Engineer: The target is a cupin from Pseudomonadota: MKYRKMLLSTLLFTSLAMAEGVEVQPAATQSVTAGDARYFSGNVTVSSRFQRPSPARVGGGVVTFAPAARTAWHTHPLGQTLLVTSGSGWVQEWGKPARKIAAGDTVWIAPKVKHWHGASVQQGMSHLAISEQLEGETVTWMEKVADRDYPR

Our starting nanobody is: QVQLVESGGGSVQPGESLRLSCQASGRISDLDSVAWYRQAPGKQRELVARINSFGFIFYGDSAWGRFTISRDNTRNTVYLQMTSLNVEDTAVYYCNGRLSDPDRGGVIYDYWGRGTQVTVSS

Structure prediction before any mutation:
Amino acid sequence: MKYRKMLLSTLLFTSLAMAEGVEVQPAATQSVTAGDARYFSGNVTVSSRFQRPSPARVGGGVVTFAPAARTAWHTHPLGQTLLVTSGSGWVQEWGKPARKIAAGDTVWIAPKVKHWHGASVQQGMSHLAISEQLEGETVTWMEKVADRDYPR
Amino acid sequence: QVQLVESGGGSVQPGESLRLSCQASGRISDLDSVAWYRQAPGKQRELVARINSFGFIFYGDSAWGRFTISRDNTRNTVYLQMTSLNVEDTAVYYCNGRLSDPDRGGVIYDYWGRGTQVTVSS
């Protein structure tokens, strides 16, 4: 919980918090950017990014994968939630078989679990990704998923 | 290896503002994250703010509401804009860069600058 220190002159209107009301970011105004090639194989875009300021720590965005596109292996210090919004793909925990995922599925990846996710070879995929920060970190990126290790 | 160089420290009066700068020897956009830490005399080093490669920002308790971290890739610089400074903000401010090595299982490397002194006194 963050405590806001106030100046000695407190007779003016002071905020314990200046609550913003409901804010809508229209879909038409959101940028679509390429995923950083250090962290992705194939064509990946990210859109609909959000991050809540302290004391909240949640953030996320929509990640869209072309067929066969995918993340590198990675971990999240506080875990990650996926909601598949379209298409079909895979999630895989290190050392375990890959699991198919499709539109409507939710995925929970526990903290520090090495995993990857991405589209199937036959069909693209989009998912919402939600993660929480631990001292400003949401992810540790590892090696890419080579074609030979990618399920068909 | 990455070298980080801080600048912009100095002495100011309470209520004034300062902007700190951190430049990297390589491209600052190649780091997984860049952060400002500070250490006051006799205290442990504490995280002030962090910005990651996705642009997500975290503020520590001491910075929330008063400080702003930003990254300018064209100037190869990360800034810490500090406003409403008070005597408790007196510290050495350090730039930190983090980089994971995917070829070594995601081992995290931390790079630290030598620091820049900020002094707030009347």

How does it sit?

Analyst: Every structure and binding effect here is a prediction, not a measurement. Numbering is sequential along each chain, not an antibody scheme. CDR1 holds target R38 and Y39, CDR2 reaches Q51, Q133 and G136, and CDR3 meets T140 through M142. Binder R50 and R98 form salt bridges with target E137. This design is our first reference.

Engineer: How do I57K and F58N in CDR2 change predicted binding?

Analyst: They erode it badly. I57's backbone hydrogen-bonds to target Q51, and F58 rests against target Q133 and G136. The mutant has no reliable pose, though losing that aromatic surface may contribute.

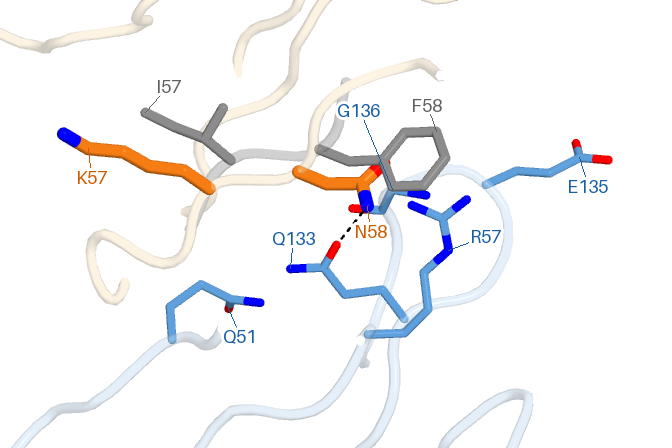
F58N and I57K near target Q51, Q133 and G136, with old side chains gray, new ones orange and target residues blue. Only one of the repeated predictions is pictured each time, with dashes for its possible hydrogen bonds; the discussion ignores those that don't recur across predictions.

Engineer: Before I order F58L with R98Y, are they expected to hurt binding?

Analyst: Yes, severely. Leucine removes the ring, and tyrosine cannot replace CDR3's salt bridge to target E137. Either could explain the uncertain pose.

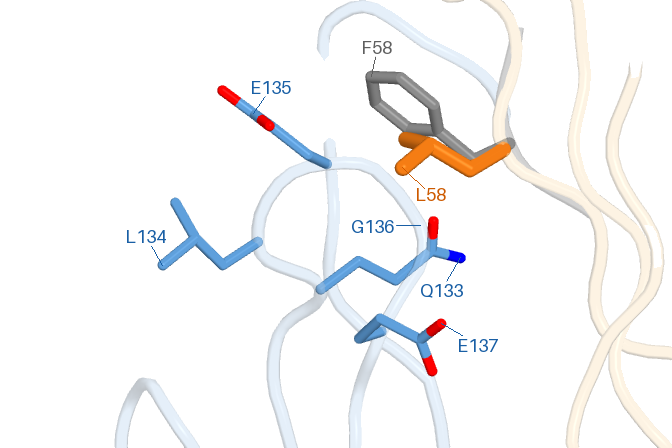
F58L laid onto the earlier design's pose, near target Q133 through E137.

Engineer: What is predicted for I57V with F58Y?

Analyst: Improvement. V57's backbone bonds to target Q133 as well as Q51, while Y58 keeps a ring and extends its packing to target E135. Binder Y59 gains a backbone bond to target S54, although S53 and I108 lose contacts. This becomes the reference.

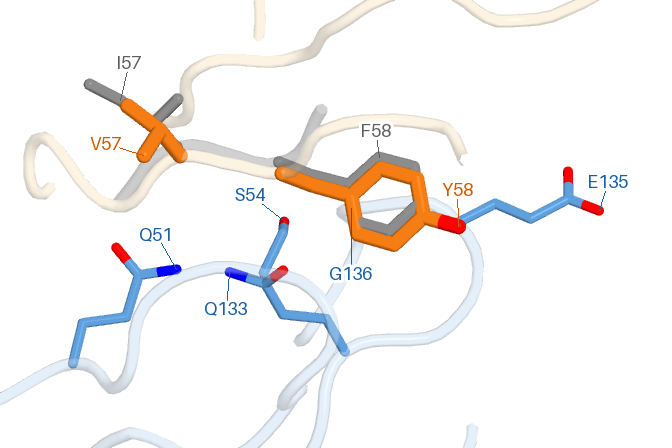
F58Y and I57V near target Q51, Q133, E135 and G136.

Engineer: Is S33R with P102N predicted to be stronger or weaker?

Analyst: Much weaker. In CDR1, S33 hydrogen-bonds to target E137; in CDR3, P102 leans on target M142. Arginine might crowd the small serine's site, but without a dependable pose that is conjecture.

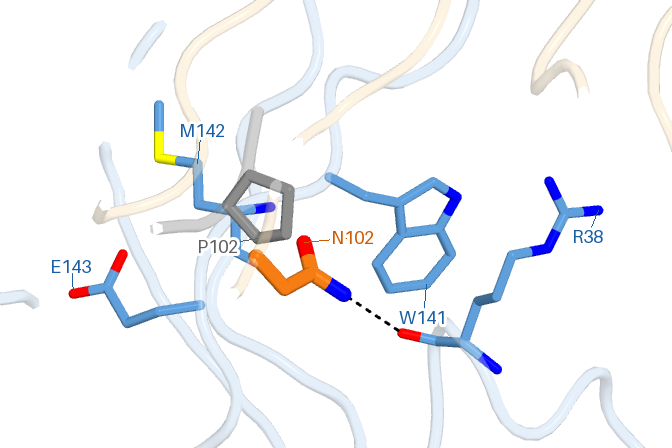
P102N near target R38 and W141 through E143.

Engineer: Would switching to S29H with Y58A improve our hit?

Analyst: No, a large predicted setback. S29 in CDR1 binds target R38 through its backbone, which histidine could also do. I suspect alanine's loss of packing on target Q133, E135 and G136, but no clear pose emerges.

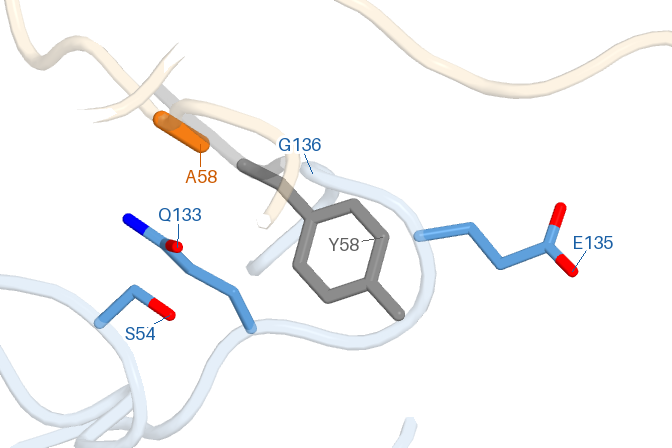
Y58A near target Q133, E135 and G136.

Engineer: Label S53A with P102R: beneficial, detrimental or neutral?

Analyst: Beneficial, as modelled. In CDR2, S53 only grazes target R38 and Y39, whereas alanine settles against Y39. R102 keeps target M142, adds R38 and W141, and bonds backbone to backbone with E143. Its reach may offset the like charge of R38. Both mutations enter the reference.

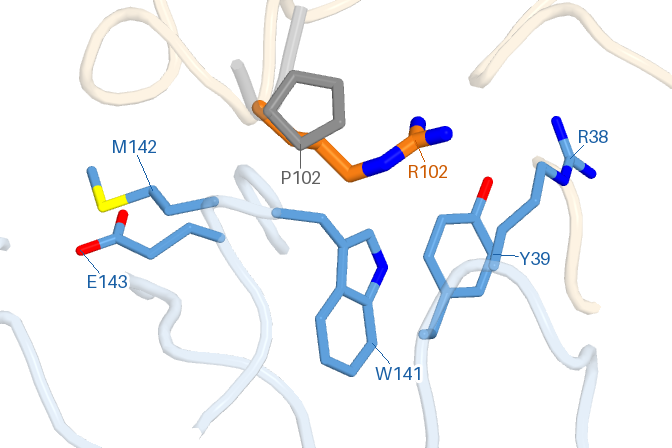
P102R near target R38, W141, M142 and E143.

Engineer: What does G105Y in CDR3 do to predicted binding?

Analyst: It boosts it. Both residues merely brush target M142, so the benefit may be indirect, with tyrosine restraining the loop. Binder R102 trades target M142 for Y39, and R104 gains a backbone bond to target K114. Y105 is carried forward.

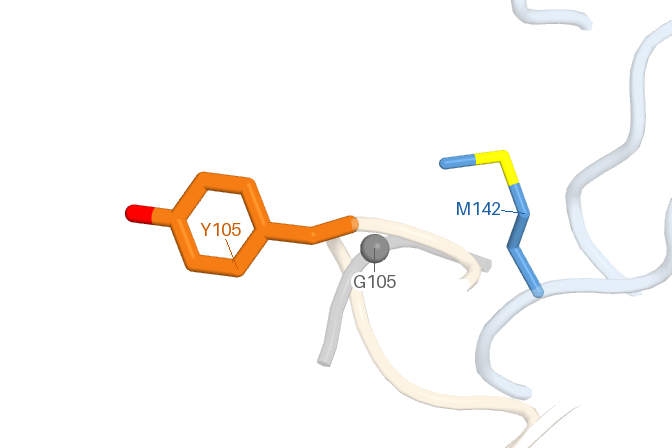
G105Y beside target M142.

Engineer: Should I expect F56S with V57Y to hurt?

Analyst: Yes, predicted binding suffers greatly. F56 in CDR2 covers target Q51, G59 and G60, where glycines plausibly leave room for a ring; serine scarcely reaches Q51. Y57 keeps the backbone bond to target Q133 but loses Q51.

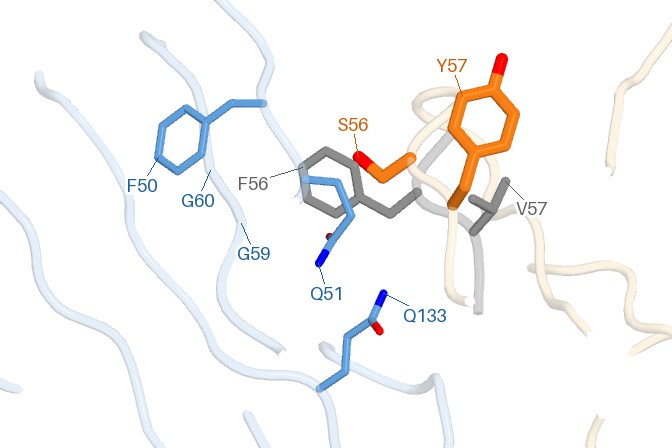
F56S and V57Y near target Q51, G59, G60 and Q133.

Engineer: Give me a verdict on D30N with L31I in CDR1.

Analyst: Decline, by prediction. N30 preserves the backbone bond to target R38, and position 31 stays marginal. The contacts explain little, though removing a negative charge near that arginine could matter.

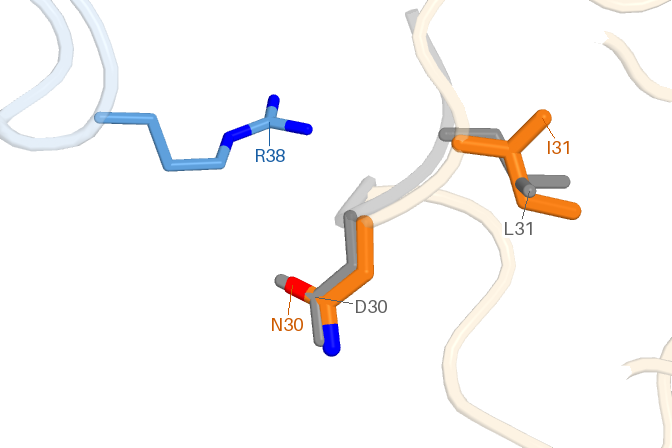
D30N and L31I beside target R38.

Engineer: Does N52D with I108L come out stronger or weaker?

Analyst: Stronger in the prediction. D52 in CDR2 gives up asparagine's hydrogen bond to target T138, while L108 in CDR3 fits against target T140, which isoleucine only skims. Leucine's shape may suit that spot, but neither mutation is tested alone. Both join the reference.

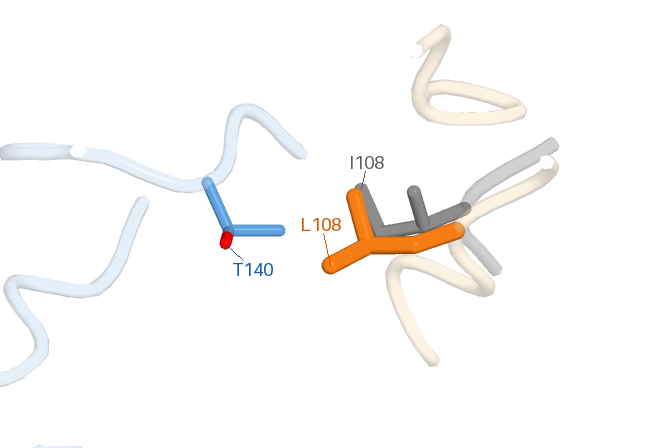
I108L beside target T140.

Engineer: Would Y58F with R102P be an upgrade?

Analyst: No, a major computed setback, and the pose becomes uncertain. Y58 by now hydrogen-bonds to target R57, presumably through the hydroxyl that phenylalanine lacks. Proline cannot match R102's reach across target R38, Y39 and W141.

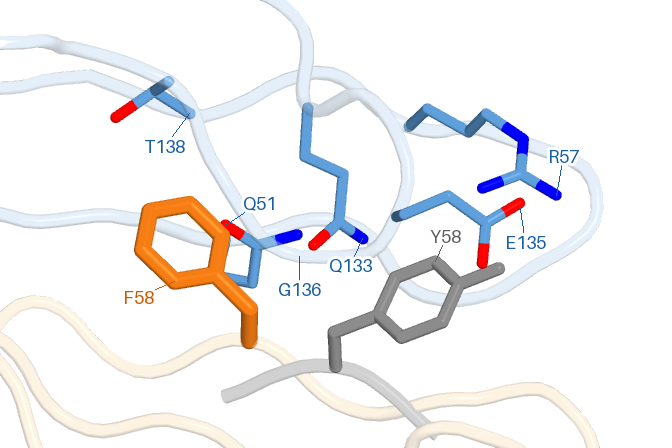
Y58F near target R57, Q133, E135 and G136.

Engineer: Which label fits F56S with R98K?

Analyst: Strongly detrimental, as predicted. Serine largely vacates F56's patch, now target R49, Q51 and G60. K98 touches target E137 but loses the salt bridge, suggesting that positive charge alone is insufficient. Binder V57 and L108 also lose contacts.

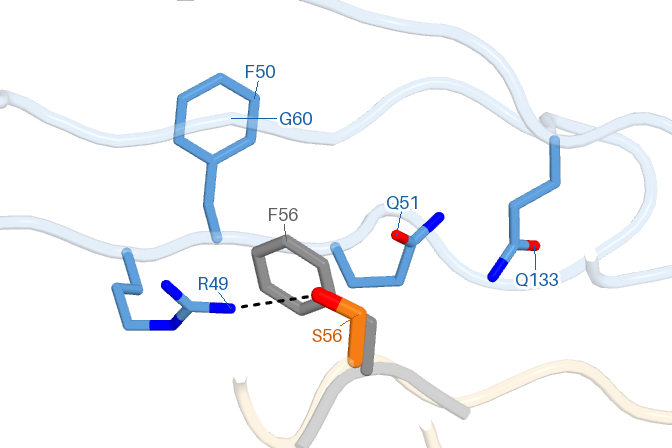
F56S near target R49, Q51 and G60.

Engineer: How do F56L and S100G affect modelled binding?

Analyst: They erode it sharply, leaving no trustworthy pose. Leucine lacks F56's flat face. Glycine removes the hydroxyl available for S100's bond to the target W141 backbone, and may loosen CDR3.

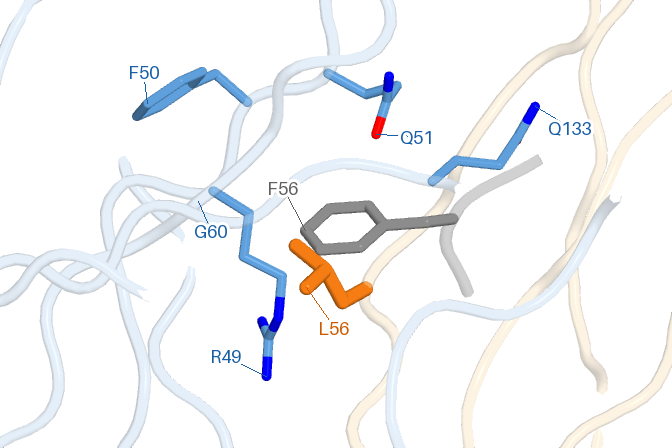
F56L near target R49, Q51 and G60.

Engineer: Before A53L with F56Y goes on order, is it predicted to hurt?

Analyst: Yes, considerably. L53 still meets target Y39, but Y56 retains only Q51 from its patch, and binder D32 loses its salt bridge to target R38. Added bulk at either position may displace the loops.

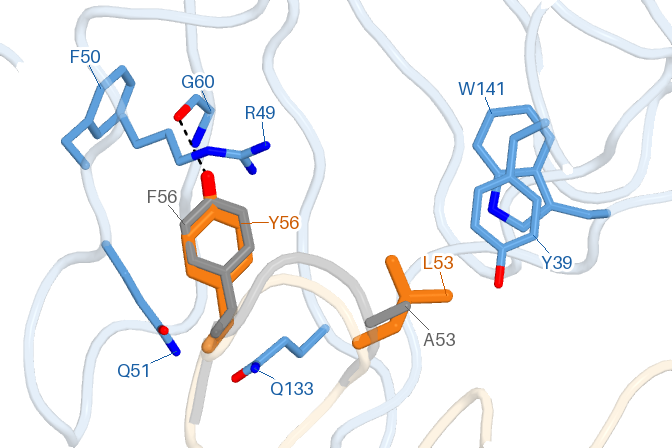
F56Y and A53L near target Y39, R49, Q51 and G60.

Engineer: A verdict on the predicted effect of V57I with R102M?

Analyst: Decline. I57 loses the backbone bond to target Q133. M102 keeps target Y39 and W141 but leaves R38, and binder R104 releases target K114. Removing the like-charge pairing brings no net gain here.

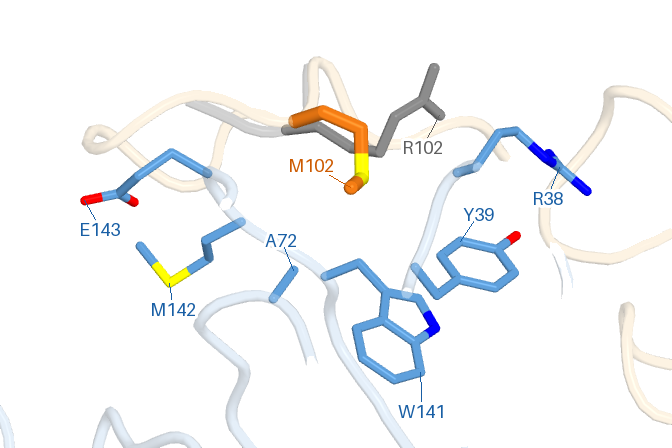
R102M near target R38, Y39 and W141.

Engineer: And A53I with Y105F, stronger or weaker?

Analyst: Far weaker, by prediction. I53 still contacts target Y39, and F105 remains at the fringe of target M142, so the contacts don't explain it. The similar result with L53 hints at limited room, though both come with another mutation.

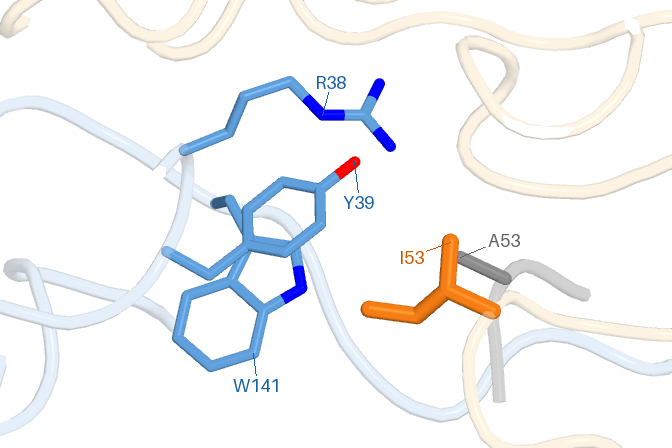
A53I near target R38, Y39 and W141.

Engineer: Which design is best overall?

Analyst: The one combining N52D, S53A, I57V, F58Y, P102R, G105Y and I108L. Its modelled interface is confident, and its predicted binding far exceeds the start's: QVQLVESGGGSVQPGESLRLSCQASGRISDLDSVAWYRQAPGKQRELVARIDAFGFVYYGDSAWGRFTISRDNTRNTVYLQMTSLNVEDTAVYYCNGRLSDRDRYGVLYDYWGRGTQVTVSS

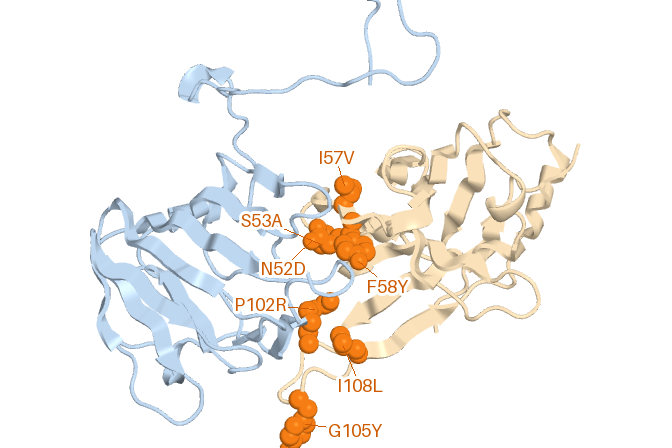
The final complex, target pale blue and binder pale orange, with side chains that differ from the start as orange spheres.

Engineer: So what does this target want?

Analyst: The predictions favor an aromatic CDR2: F56 against target R49, Q51 and G60, and Y58 against target R57, Q133, E135 and G136. Between them, compact V57 bonds through its backbone. Binder S33, R50 and R98 hold target E137, while acidic D32 pairs with target R38.

They also favor small A53 against target Y39, S100 and long R102 at target W141, L108 against target T140, and tyrosine over glycine at binder position 105.

Avoid replacing the rings at 56 and 58, enlarging 53 or 57, or giving up arginine at 98 or 102. Most mutations come in pairs, so these individual preferences remain inferences.